The target is methionine--tRNA ligase from the Microgenomates group of bacteria, an enzyme that attaches methionine to its tRNA. The sequence used here may cover just one domain. The binding site is a patch of loops and strands rich in charged and polar side chains.

Target sequence: METINFEDFNKIDLRVGEILTAEKIPQTENLLRLVVDFGKLGKKKVITGIFRWYKPEELVGKQAIFVFNLAPKEIRGELSEAMILTAEQADGSYVIIVPQKKSPPGAKVF

The binder is an antibody Fv, made of a VH and a VL chain, and it starts as: VH: QVQLVESGGGLVKPGGSLRLSCAASGFTFSHYDMTWIRQAPGQGLEWVSYIKAVRNGTYYADSVKGRFTISRDNAKNSLFLQMNSLRVEDTAVYYCARDDIDPGPDVWGQGTTVTVSS VL: DIQMTQSPSSLSASVGDRVTITCRASQSIEISLNWYQQKPGKAPKLLIYAASLLASGVPSRFSGSGSGTDFTLTISSLQPEDFATYYCQQKYNQPALTFGQGTRLEIK

This is the structural model for those sequences.
Amino acid sequence: METINFEDFNKIDLRVGEILTAEKIPQTENLLRLVVDFGKLGKKKVITGIFRWYKPEELVGKQAIFVFNLAPKEIRGELSEAMILTAEQADGSYVIIVPQKKSPPGAKVF
Amino acid sequence: QVQLVESGGGLVKPGGSLRLSCAASGFTFSHYDMTWIRQAPGQGLEWVSYIKAVRNGTYYADSVKGRFTISRDNAKNSLFLQMNSLRVEDTAVYYCARDDIDPGPDVWGQGTTVTVSS
Amino acid sequence: DIQMTQSPSSLSASVGDRVTITCRASQSIEISLNWYQQKPGKAPKLLIYAASLLASGVPSRFSGSGSGTDFTLTISSLQPEDFATYYCQQKYNQPALTFGQGTRLEIK
């Protein structure tokens, strides 16, 4: 297990995002397309494979923690511009990481 | 062209060690989970080990836990399987495969043969 | 652990036949099931994912169905190149990837 310097941690820009839309991507088992609001930082499209545990209707309006400065990644032909944080559960499921209190979209996470 | 090429198989005595390699090309290796799957002579497919793209989480079948170590080097587009304390029942063709959460293991290498014999 | 059981273990069929292979999971895996084709001396090839979706380049004579615990692979009109061993594989509790024991399809 490798430790990191505080300087290494500072390279990661974590932000609160608010999910504006969520859609299941056709011809996939688990991929969702999210449009996420980061306030003054704008909106980003996020592709994530959590449909098995989260249906679109339960995600719209929720806030979550995102890696904001992730290099864009093509997933099944669509460009994903950030990454939602999840925690792996003992049963192999994933839960999203959310702020306990409502925060301004785009709020920094330390 | 998406391609995976395994190497490092061979003949080894019980209790010995081998290190398998899998060279990836034609796709962004660091974006994909990777897995090892083996097939004993005349038998079916058996999952061996899995490594995630994110945070390099590693997972093992019970039959190999504690003896095998999966690792990856994203800078070299390479996947590895260190096999220690080998047993006769580890004799198999070993395949590497890339995996994404959708559709799952979609590209496989040609396999490399490991024979564990006295 | 999720156990995958295929049926039959082997079968003989003629070109043009309709062939059905079944796969049963020991617990519900919803639709998280893939089918693979493996020819002698070759690596497995993905045919079907998510129980029923055809992988790229797979002929339409292949189809998959089922959900929960019972799944079926069907070849509607068998071709000479379809003689192979077929495996089902669950990915419901990924990263553990459990395969069925295989079904060998032989020429009659």
């Amino acid at each position: 297990m490798e430790t990191i310097n505080f300087e290494d941690f500072n390279k990661i820009d974590l932000r609160v995002g608010e999910i504006l839309t969520a859609e299941k991507i056709p011809q996939t088992e688990n991929l969702l397309r999210l449009v996420v609001d980061f306030g003054k930082l704008g909106k980003k499209k996020v592709i994530t494979g959590i449909f098995r545990w989260y249906k679109p209707e339960e995600l719209v309006g929720k806030q979550a923690i995102f890696v904001f400065n992730l290099a864009p990644k093509e997933i099944r032909g669509e460009l994903s511009e950030a990454m939602i944080l999840t925690a792996e559960q003992a049963d192999g499921s994933y839960v999203i990481i959310v702020p306990q209190k409502k925060s301004p979209p785009g709020a920094k996470v330390f | 062209q998406v391609q995976l090429v395994e190497s490092g198989g061979g003949l080894v005595k019980p209790g010995g060690s081998l290190r398998l390699s899998c060279a990836a090309s034609g796709f962004t290796f660091s974006h994909y989970d990777m897995t090892w799957i083996r097939q004993a002579p005349g038998q079916g497919l058996e999952w061996v080990s899995y490594i995630k793209a994110v945070r390099n989480g590693t997972y093992y079948a019970d039959s190999v836990k504690g003896r095998f170590t999966i690792s990856r080097d994203n800078a070299k587009n390479s996947l590895f399987l260190q096999m220690n304390s080998l047993r006769v029942e580890d004799t198999a063709v070993y395949y590497c495969a890339r995996d994404d959460i959708d559709p799952g293991p979609d590209v496989w290498g040609q396999g490399t043969t490991v024979t564990v014999s006295s | 652990d999720i156990q995958m059981t295929q049926s039959p273990s082997s079968l003989s069929a003629s070109v043009g036949d309709r062939v059905t292979i079944t796969c049963r999971a020991s617990q519900s895996i919803e639709i998280s099931l893939n089918w693979y084709q493996q020819k002698p001396g070759k690596a497995p090839k993905l045919l079907i994912y998510a129980a029923s979706l055809l992988a790229s380049g797979v002929p339409s004579r292949f189809s998959g169905s089922g959900s929960g615990t019972d799944f079926t692979l069907t070849i509607s009109s068998l071709q000479p190149e379809d003689f192979a061993t077929y495996y089902c594989q669950q990915k419901y509790n990924q990263p553990a990837l459990t395969f069925g024991q295989g079904t060998r399809l032989e020429i009659k």

Numbering is sequential along each chain and follows no antibody scheme. Binder residues are marked VH or VL, and all others belong to the target. Every structure and outcome here is computed from a structural model, so the effects are plausible but untested by experiment.

In the starting complex, VH D102 of CDR-H3 lies against the target loop running from Q27 to L31, as do several VL residues. Other contacts reach the target's R52, K73, R76, E88 and Y94. This design is the current lead until a variant outranks it.

Trial 1 combines VH I101->V, VH D102->S and VL L53->Y. The isoleucine has no steady contact, and the leucine rests on Q27. The aspartate lies against T28, E29 and L31, hydrogen-bonds to the backbone of E29 and N30, and forms a salt bridge with R76, though it sits near the like charge of E29. Predicted affinity is much lower, and the variant cannot be placed reliably on the target. Losing the aspartate's network is a plausible cause, but the mutations are not tested separately.

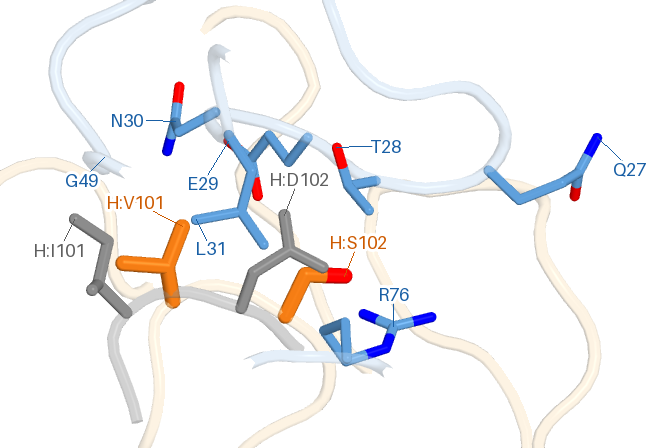
VH D102->S and VH I101->V are overlaid on the earlier pose near target T28, E29, N30, L31 and R76, with old side chains gray, new ones orange and target residues blue. Dashes in these pictures mark polar contacts in a single prediction; the text counts only contacts that most of the models share.

Trial 2 replaces the same aspartate through VH D102->L and adds VL S32->I and VL Y92->R. The serine hydrogen-bonds to E29 and R52, while the tyrosine leans on R52 and bonds to it through its backbone. The calculation strongly disfavors this set and finds no dependable binding mode. Leucine and isoleucine side chains cannot replace hydrogen bonds, and the new arginine may repel R52.

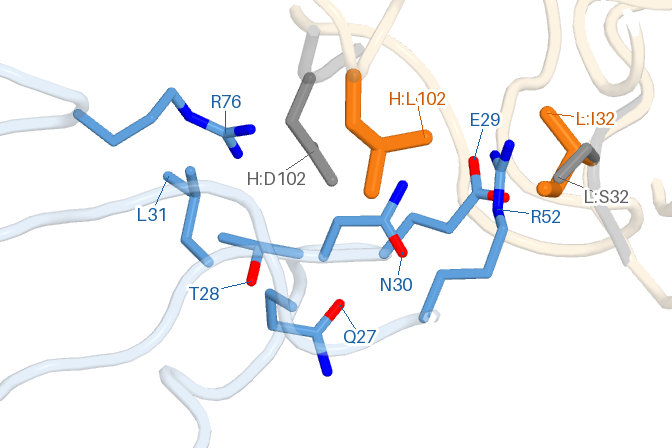
VH D102->L and VL S32->I are overlaid on the earlier pose beside target E29, N30, R52 and R76.

Trial 3 makes VH H31->W and VL P95->L. The histidine, in CDR-H1, lies against K73 and bonds to it through its backbone; the proline, in CDR-L3, only grazes E88. The pair comes out ahead in the prediction and is carried forward. Tryptophan keeps the K73 interactions, and leucine brushes E88, A90 and G92. Larger side chains may cover more surface, though the contacts change too little to explain the gain clearly.

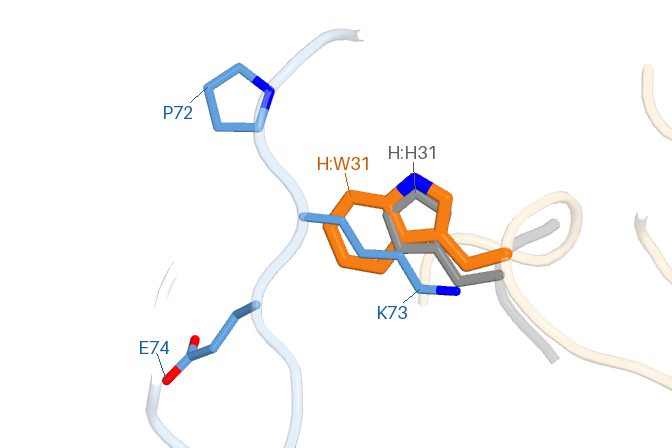
VH H31->W is shown with target P72, K73 and E74.

Trial 4 tries VL S32->F and VL L53->N, replacing the serine that bonds to E29 and R52 and the leucine that now covers Q27 and T28. This variant is predicted to bind far more weakly, with no convincing placement. A phenyl ring may crowd the serine's polar niche, and asparagine may pack less well than leucine.

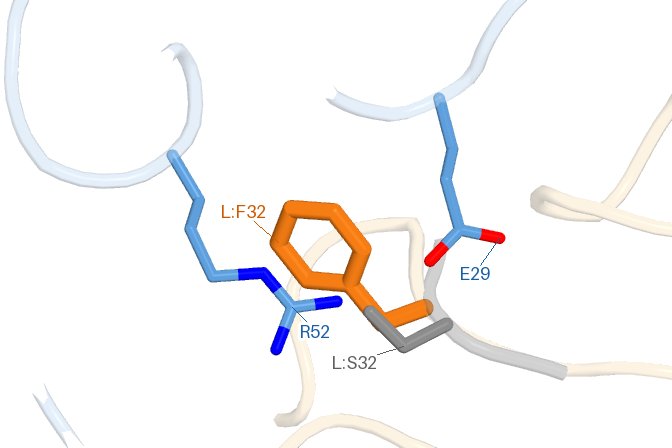
VL S32->F is shown with target E29 and R52.

Trial 5 pairs VH D100->K with VL Q94->F. Both old residues make only glancing contact, the aspartate with R76 and the glutamine with target Y94. The variant falls far behind in the prediction, and its position on the target is uncertain. Such light contacts explain little, although a lysine near R76 could bring charge repulsion.

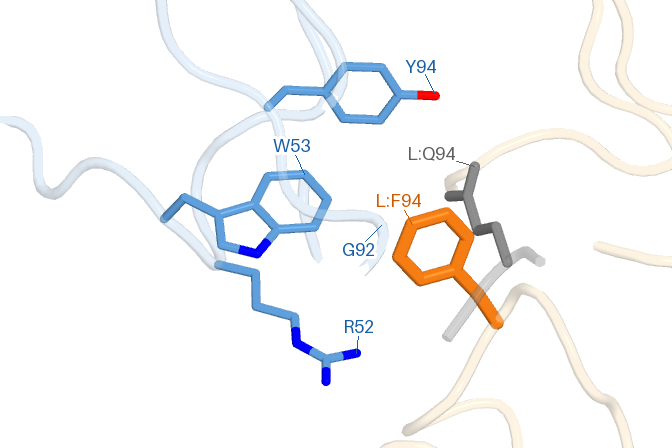
VL Q94->F appears among target R52, W53, G92 and Y94.

Trial 6 brings together VH D100->A, VH D102->F and VL L53->M. The first aspartate skims R76, the second holds both R76 and the loop around E29, and the leucine sits on Q27 and T28. Predicted affinity drops steeply, and no reliable complex emerges. Removing both carboxylates probably leaves the target's arginine and loop backbone without suitable partners.

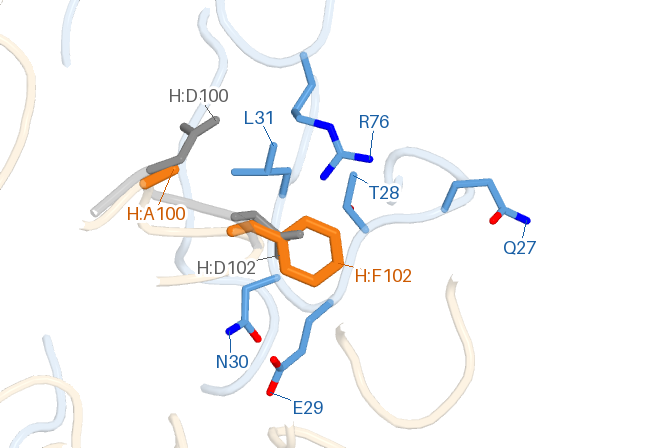
VH D102->F and VH D100->A are overlaid on the earlier pose near target T28, E29, N30, L31 and R76.

Trial 7 introduces VH P103->W and VL Q94->R. The proline just reaches R76, and the glutamine just reaches target Y94. The calculation favors the pair, and both join the current lead.

Tryptophan now lies against R76, while the new arginine has no steady contact. Salt bridges appear between VH K52 and E88, VH D100 and R76, and VL K91 and E29, as R76 gives up its bonds to VH D102 and VL Y49. An aromatic face suits an arginine's flat, positive end, so the gain may come from that packing, the rearranged charge pairs, or both.

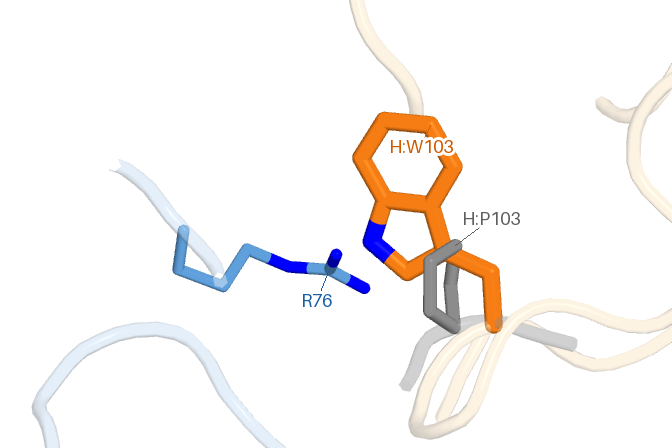
VH P103->W is shown with target R76.

Trial 8 tests VH D100->F, VL I31->P and VL L53->I. The aspartate now pairs with R76, the isoleucine rests on E29, and the leucine covers Q27 and T28. Binding is predicted to be much weaker, and the model settles on no trustworthy arrangement. Phenylalanine cannot keep the salt bridge, and proline may distort CDR-L1.

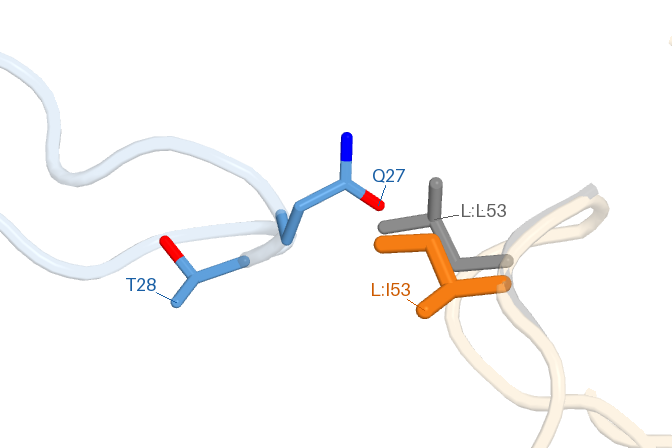
VL L53->I is overlaid on the earlier pose beside target Q27 and T28.

Trial 9 swaps two tyrosines through VH Y59->L and VL Y49->Q. The first hydrogen-bonds to E88, and the second, a framework residue, to the backbone of Q27. The pair is heavily disfavored by the calculation and yields no credible pose. The shorter replacements probably cannot reproduce bonds made by a hydroxyl held out on a rigid ring.

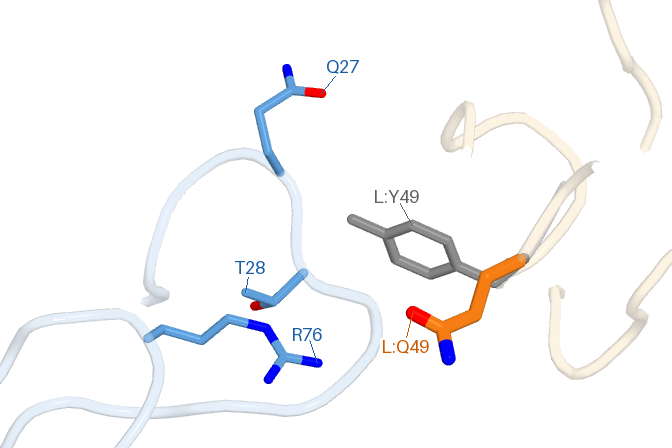
VL Y49->Q is overlaid on the earlier pose near target Q27, T28 and R76.

Trial 10 combines VH D100->W, VL Y49->T and VL L95->Y. The old residues supply, respectively, the R76 salt bridge, the bond to the Q27 backbone, and packing against E88 and G92. Predicted affinity is far lower, with the binding mode unresolved. Lost polar contacts or added bulk could each be responsible.

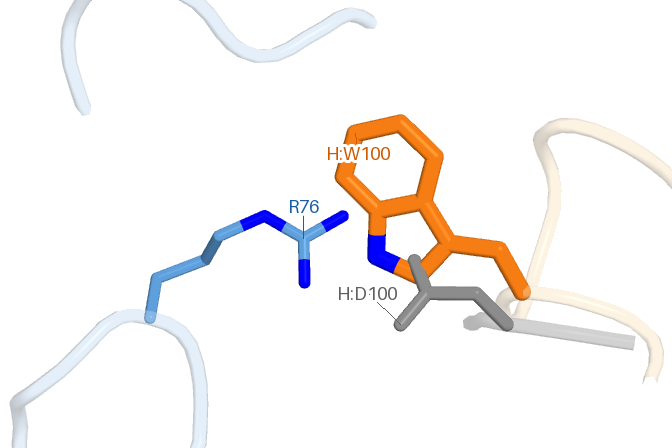
VH D100->W is overlaid on the earlier pose beside target R76.

Trial 11 makes VH D99->R and VL Y92->F. The aspartate has no steady target contact, while the tyrosine lies against R52 and bonds to it through its backbone. This variant is predicted to bind more tightly and becomes the current lead.

Phenylalanine keeps the R52 interactions, so the hydroxyl seems dispensable, and VH R99 finds no steady partner on the target. Elsewhere, VL R94 gains a salt bridge with E88 and hydrogen bonds to target Y94 and the G92 backbone, while VL S32 loses its bond to R52. The benefit may therefore be indirect, through a better-seated CDR-L3.

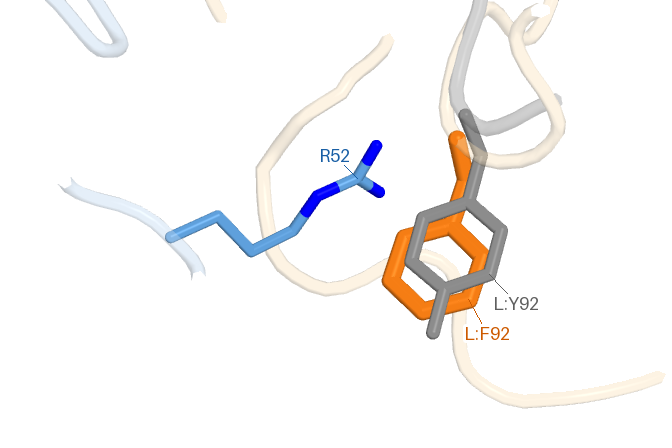
VL Y92->F is shown with target R52.

Trial 12 tries VH Y59->T and VL I31->L, changing the tyrosine bonded to E88 and the isoleucine resting on E29. It comes out far behind in the prediction. Threonine makes no steady contact, and leucine only grazes E29. VL S32 regains R52, but VH K52 loses its bond to target Y94, and VL R94 its bond to G92. The tyrosine may help organize the network around E88.

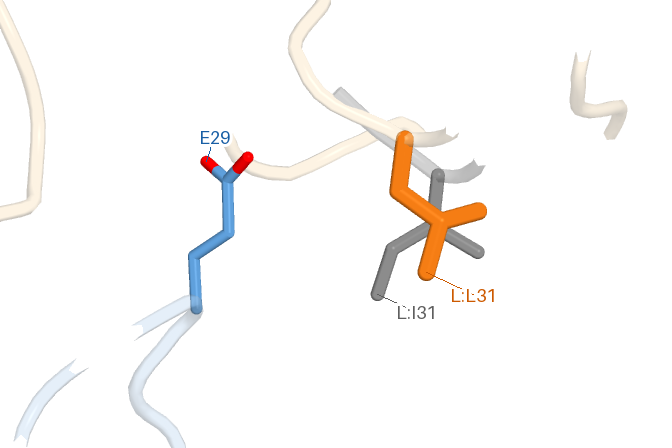
VL I31->L is shown with target E29.

Trial 13 pairs VH D100->N with VL R94->Q. The aspartate bridges to R76; the arginine lies against target W53 and Y94 and bonds to E88, G92 and Y94. Predicted affinity falls sharply. Asparagine has no steady contact, and glutamine merely brushes target R52, W53 and Y94, although VH D102 resumes its salt bridge with R76. Neutral amides appear to be poor substitutes at one or both charged positions.

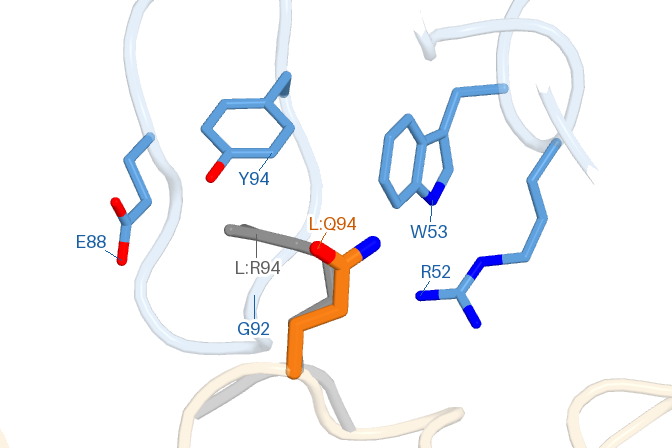
VL R94->Q appears among target R52, W53, E88, G92 and Y94.

Trial 14 introduces VL F92->D and VL R94->M, replacing the ring on R52 and the arginine that engages target W53, E88, G92 and Y94. The calculation disfavors this by a wide margin. Aspartate packs against R52 and forms a salt bridge but loses the backbone bond, and methionine holds no steady contact. VL S32 recovers its R52 bond, while VL I31 slips off E29. The gains at R52 apparently cannot offset the losses.

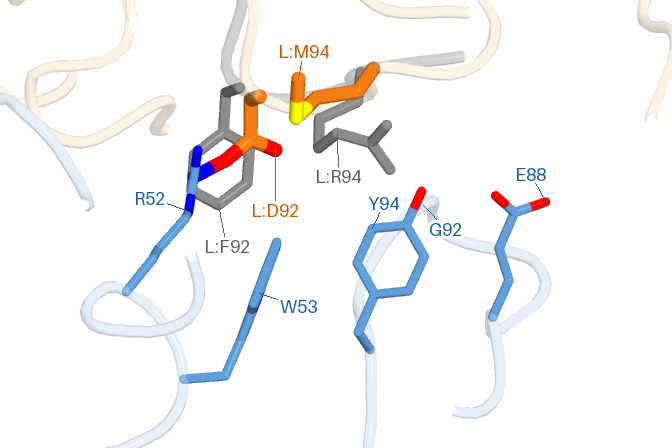
VL R94->M and VL F92->D are shown with target R52, W53, E88, G92 and Y94.

Trial 15 tests VH D102->L, VL S32->P and VL F92->M. The aspartate grips the loop from T28 to L31, the serine bonds to E29, and the phenylalanine lies on R52. The variant is predicted to bind much more weakly and cannot be positioned with confidence. Stripping hydrogen bonds from the E29 loop is a likely contributor.

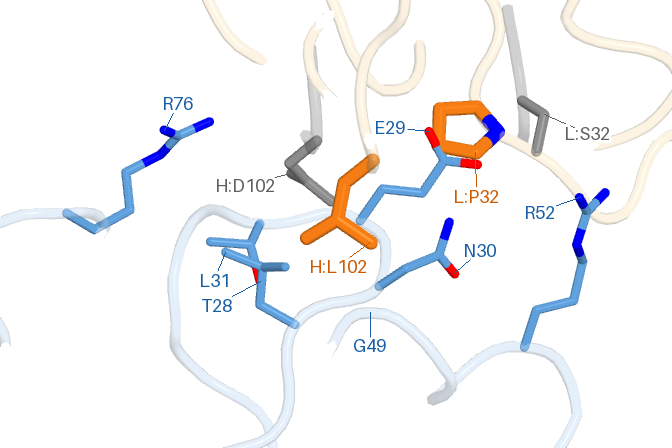
VH D102->L and VL S32->P are overlaid on the earlier pose near target T28, E29, N30, L31 and R52.

Trial 16 makes VL E30->Y and VL F92->D. Both old residues lie against R52, and the phenylalanine also bonds to it through its backbone. Predicted affinity is lower. Tyrosine keeps the packing, but aspartate trades its packing and backbone bond for a salt bridge, and VL R94 loses its pairing with E88. As in trial 14, charge matching at VL position 92 seems no substitute for an aromatic ring, though neither trial isolates it.

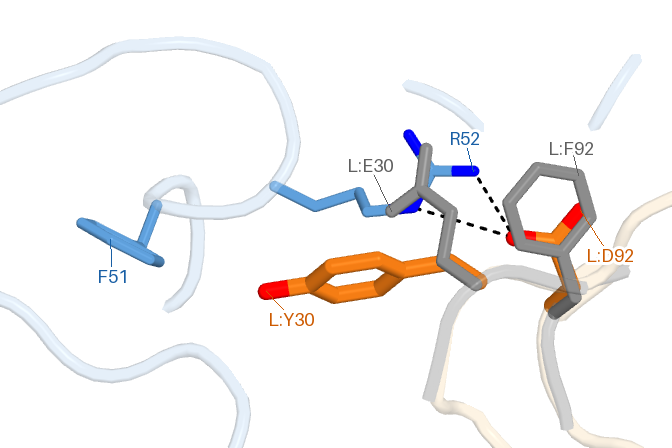
VL F92->D and VL E30->Y are shown with target F51 and R52.

Trial 17 combines VL E30->R and VL N93->T. The glutamate rests on R52, and the asparagine lightly touches D91. The pair lands far behind in the prediction. The new arginine bonds to the backbone of R52 and threonine grazes that residue, but VL R94 loses its links to E88 and G92. Extra positive charge beside R52, or a shift in CDR-L3, may be the cause.

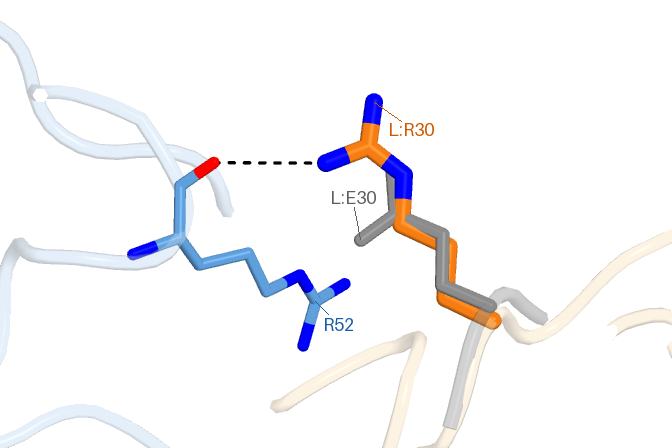
VL E30->R is shown with target R52.

Trial 18 tries VH A53->S, VL I31->K and VL A55->F. Neither alanine has a steady target contact, and the isoleucine sits against E29. Predicted affinity is higher, and all three mutations are kept. Serine and phenylalanine make no steady contact either, and lysine only skims E29. Attraction between lysine and glutamate may help, but the contacts do not explain the gain.

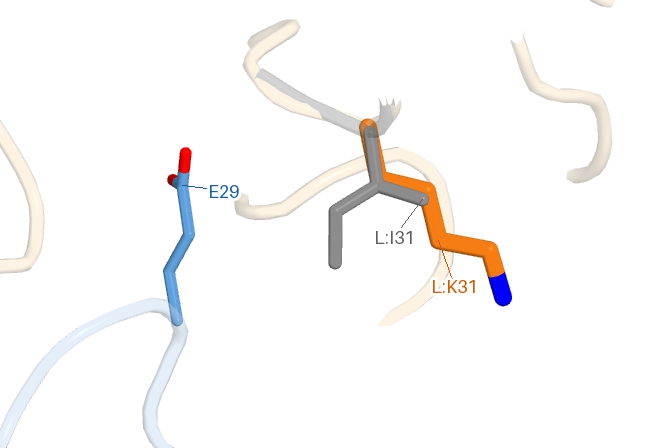
VL I31->K is shown with target E29.

The design from trial 18 is the best overall, far ahead of the start in the prediction and with a confidently modelled interface. It carries VH H31->W, VH A53->S, VH D99->R and VH P103->W, along with VL I31->K, VL A55->F, VL Y92->F, VL Q94->R and VL P95->L.

Final sequence: VH: QVQLVESGGGLVKPGGSLRLSCAASGFTFSWYDMTWIRQAPGQGLEWVSYIKSVRNGTYYADSVKGRFTISRDNAKNSLFLQMNSLRVEDTAVYYCARRDIDWGPDVWGQGTTVTVSS VL: DIQMTQSPSSLSASVGDRVTITCRASQSIEKSLNWYQQKPGKAPKLLIYAASLLFSGVPSRFSGSGSGTDFTLTISSLQPEDFATYYCQQKFNRLALTFGQGTRLEIK

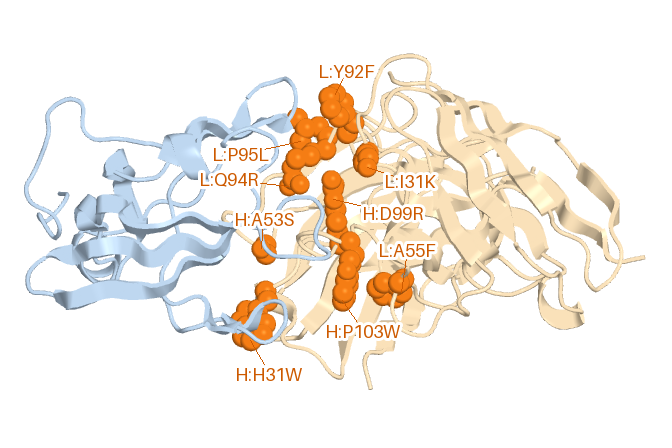
The final complex is shown with the target pale blue, the binder pale orange and side chains that differ from the start as orange spheres.

So what does this target want from a binder? Every trial changes several residues, so lessons about single positions are inferences. Around the target's E29 loop, the predictions favor well-placed polar groups: aspartate at VH 102 and tyrosine at VL 49 for the backbone, and a small serine at VL 32 and lysine at VL 91 for E29. Hydrophobic VH I101 and VL L53 pack along the same loop.

For the target's positive side chains, the predictions favor aromatic neighbors: tryptophan at VH 31 against K73, tryptophan at VH 103 against R76, and phenylalanine at VL 92 against R52. R76 also takes a negative partner, aspartate at VH 100. Around target E88 and Y94, the favored side chains are long hydrogen-bond donors, namely lysine at VH 52, tyrosine at VH 59 and arginine at VL 94, which also lies against target W53.

The combinations to avoid, by these predictions, are those that replace VH D100 or VH D102, put a nonpolar residue at VL 32, or remove VH Y59, VL Y49 or VL R94. The same goes for giving up the ring at VL 92, even in exchange for a salt bridge.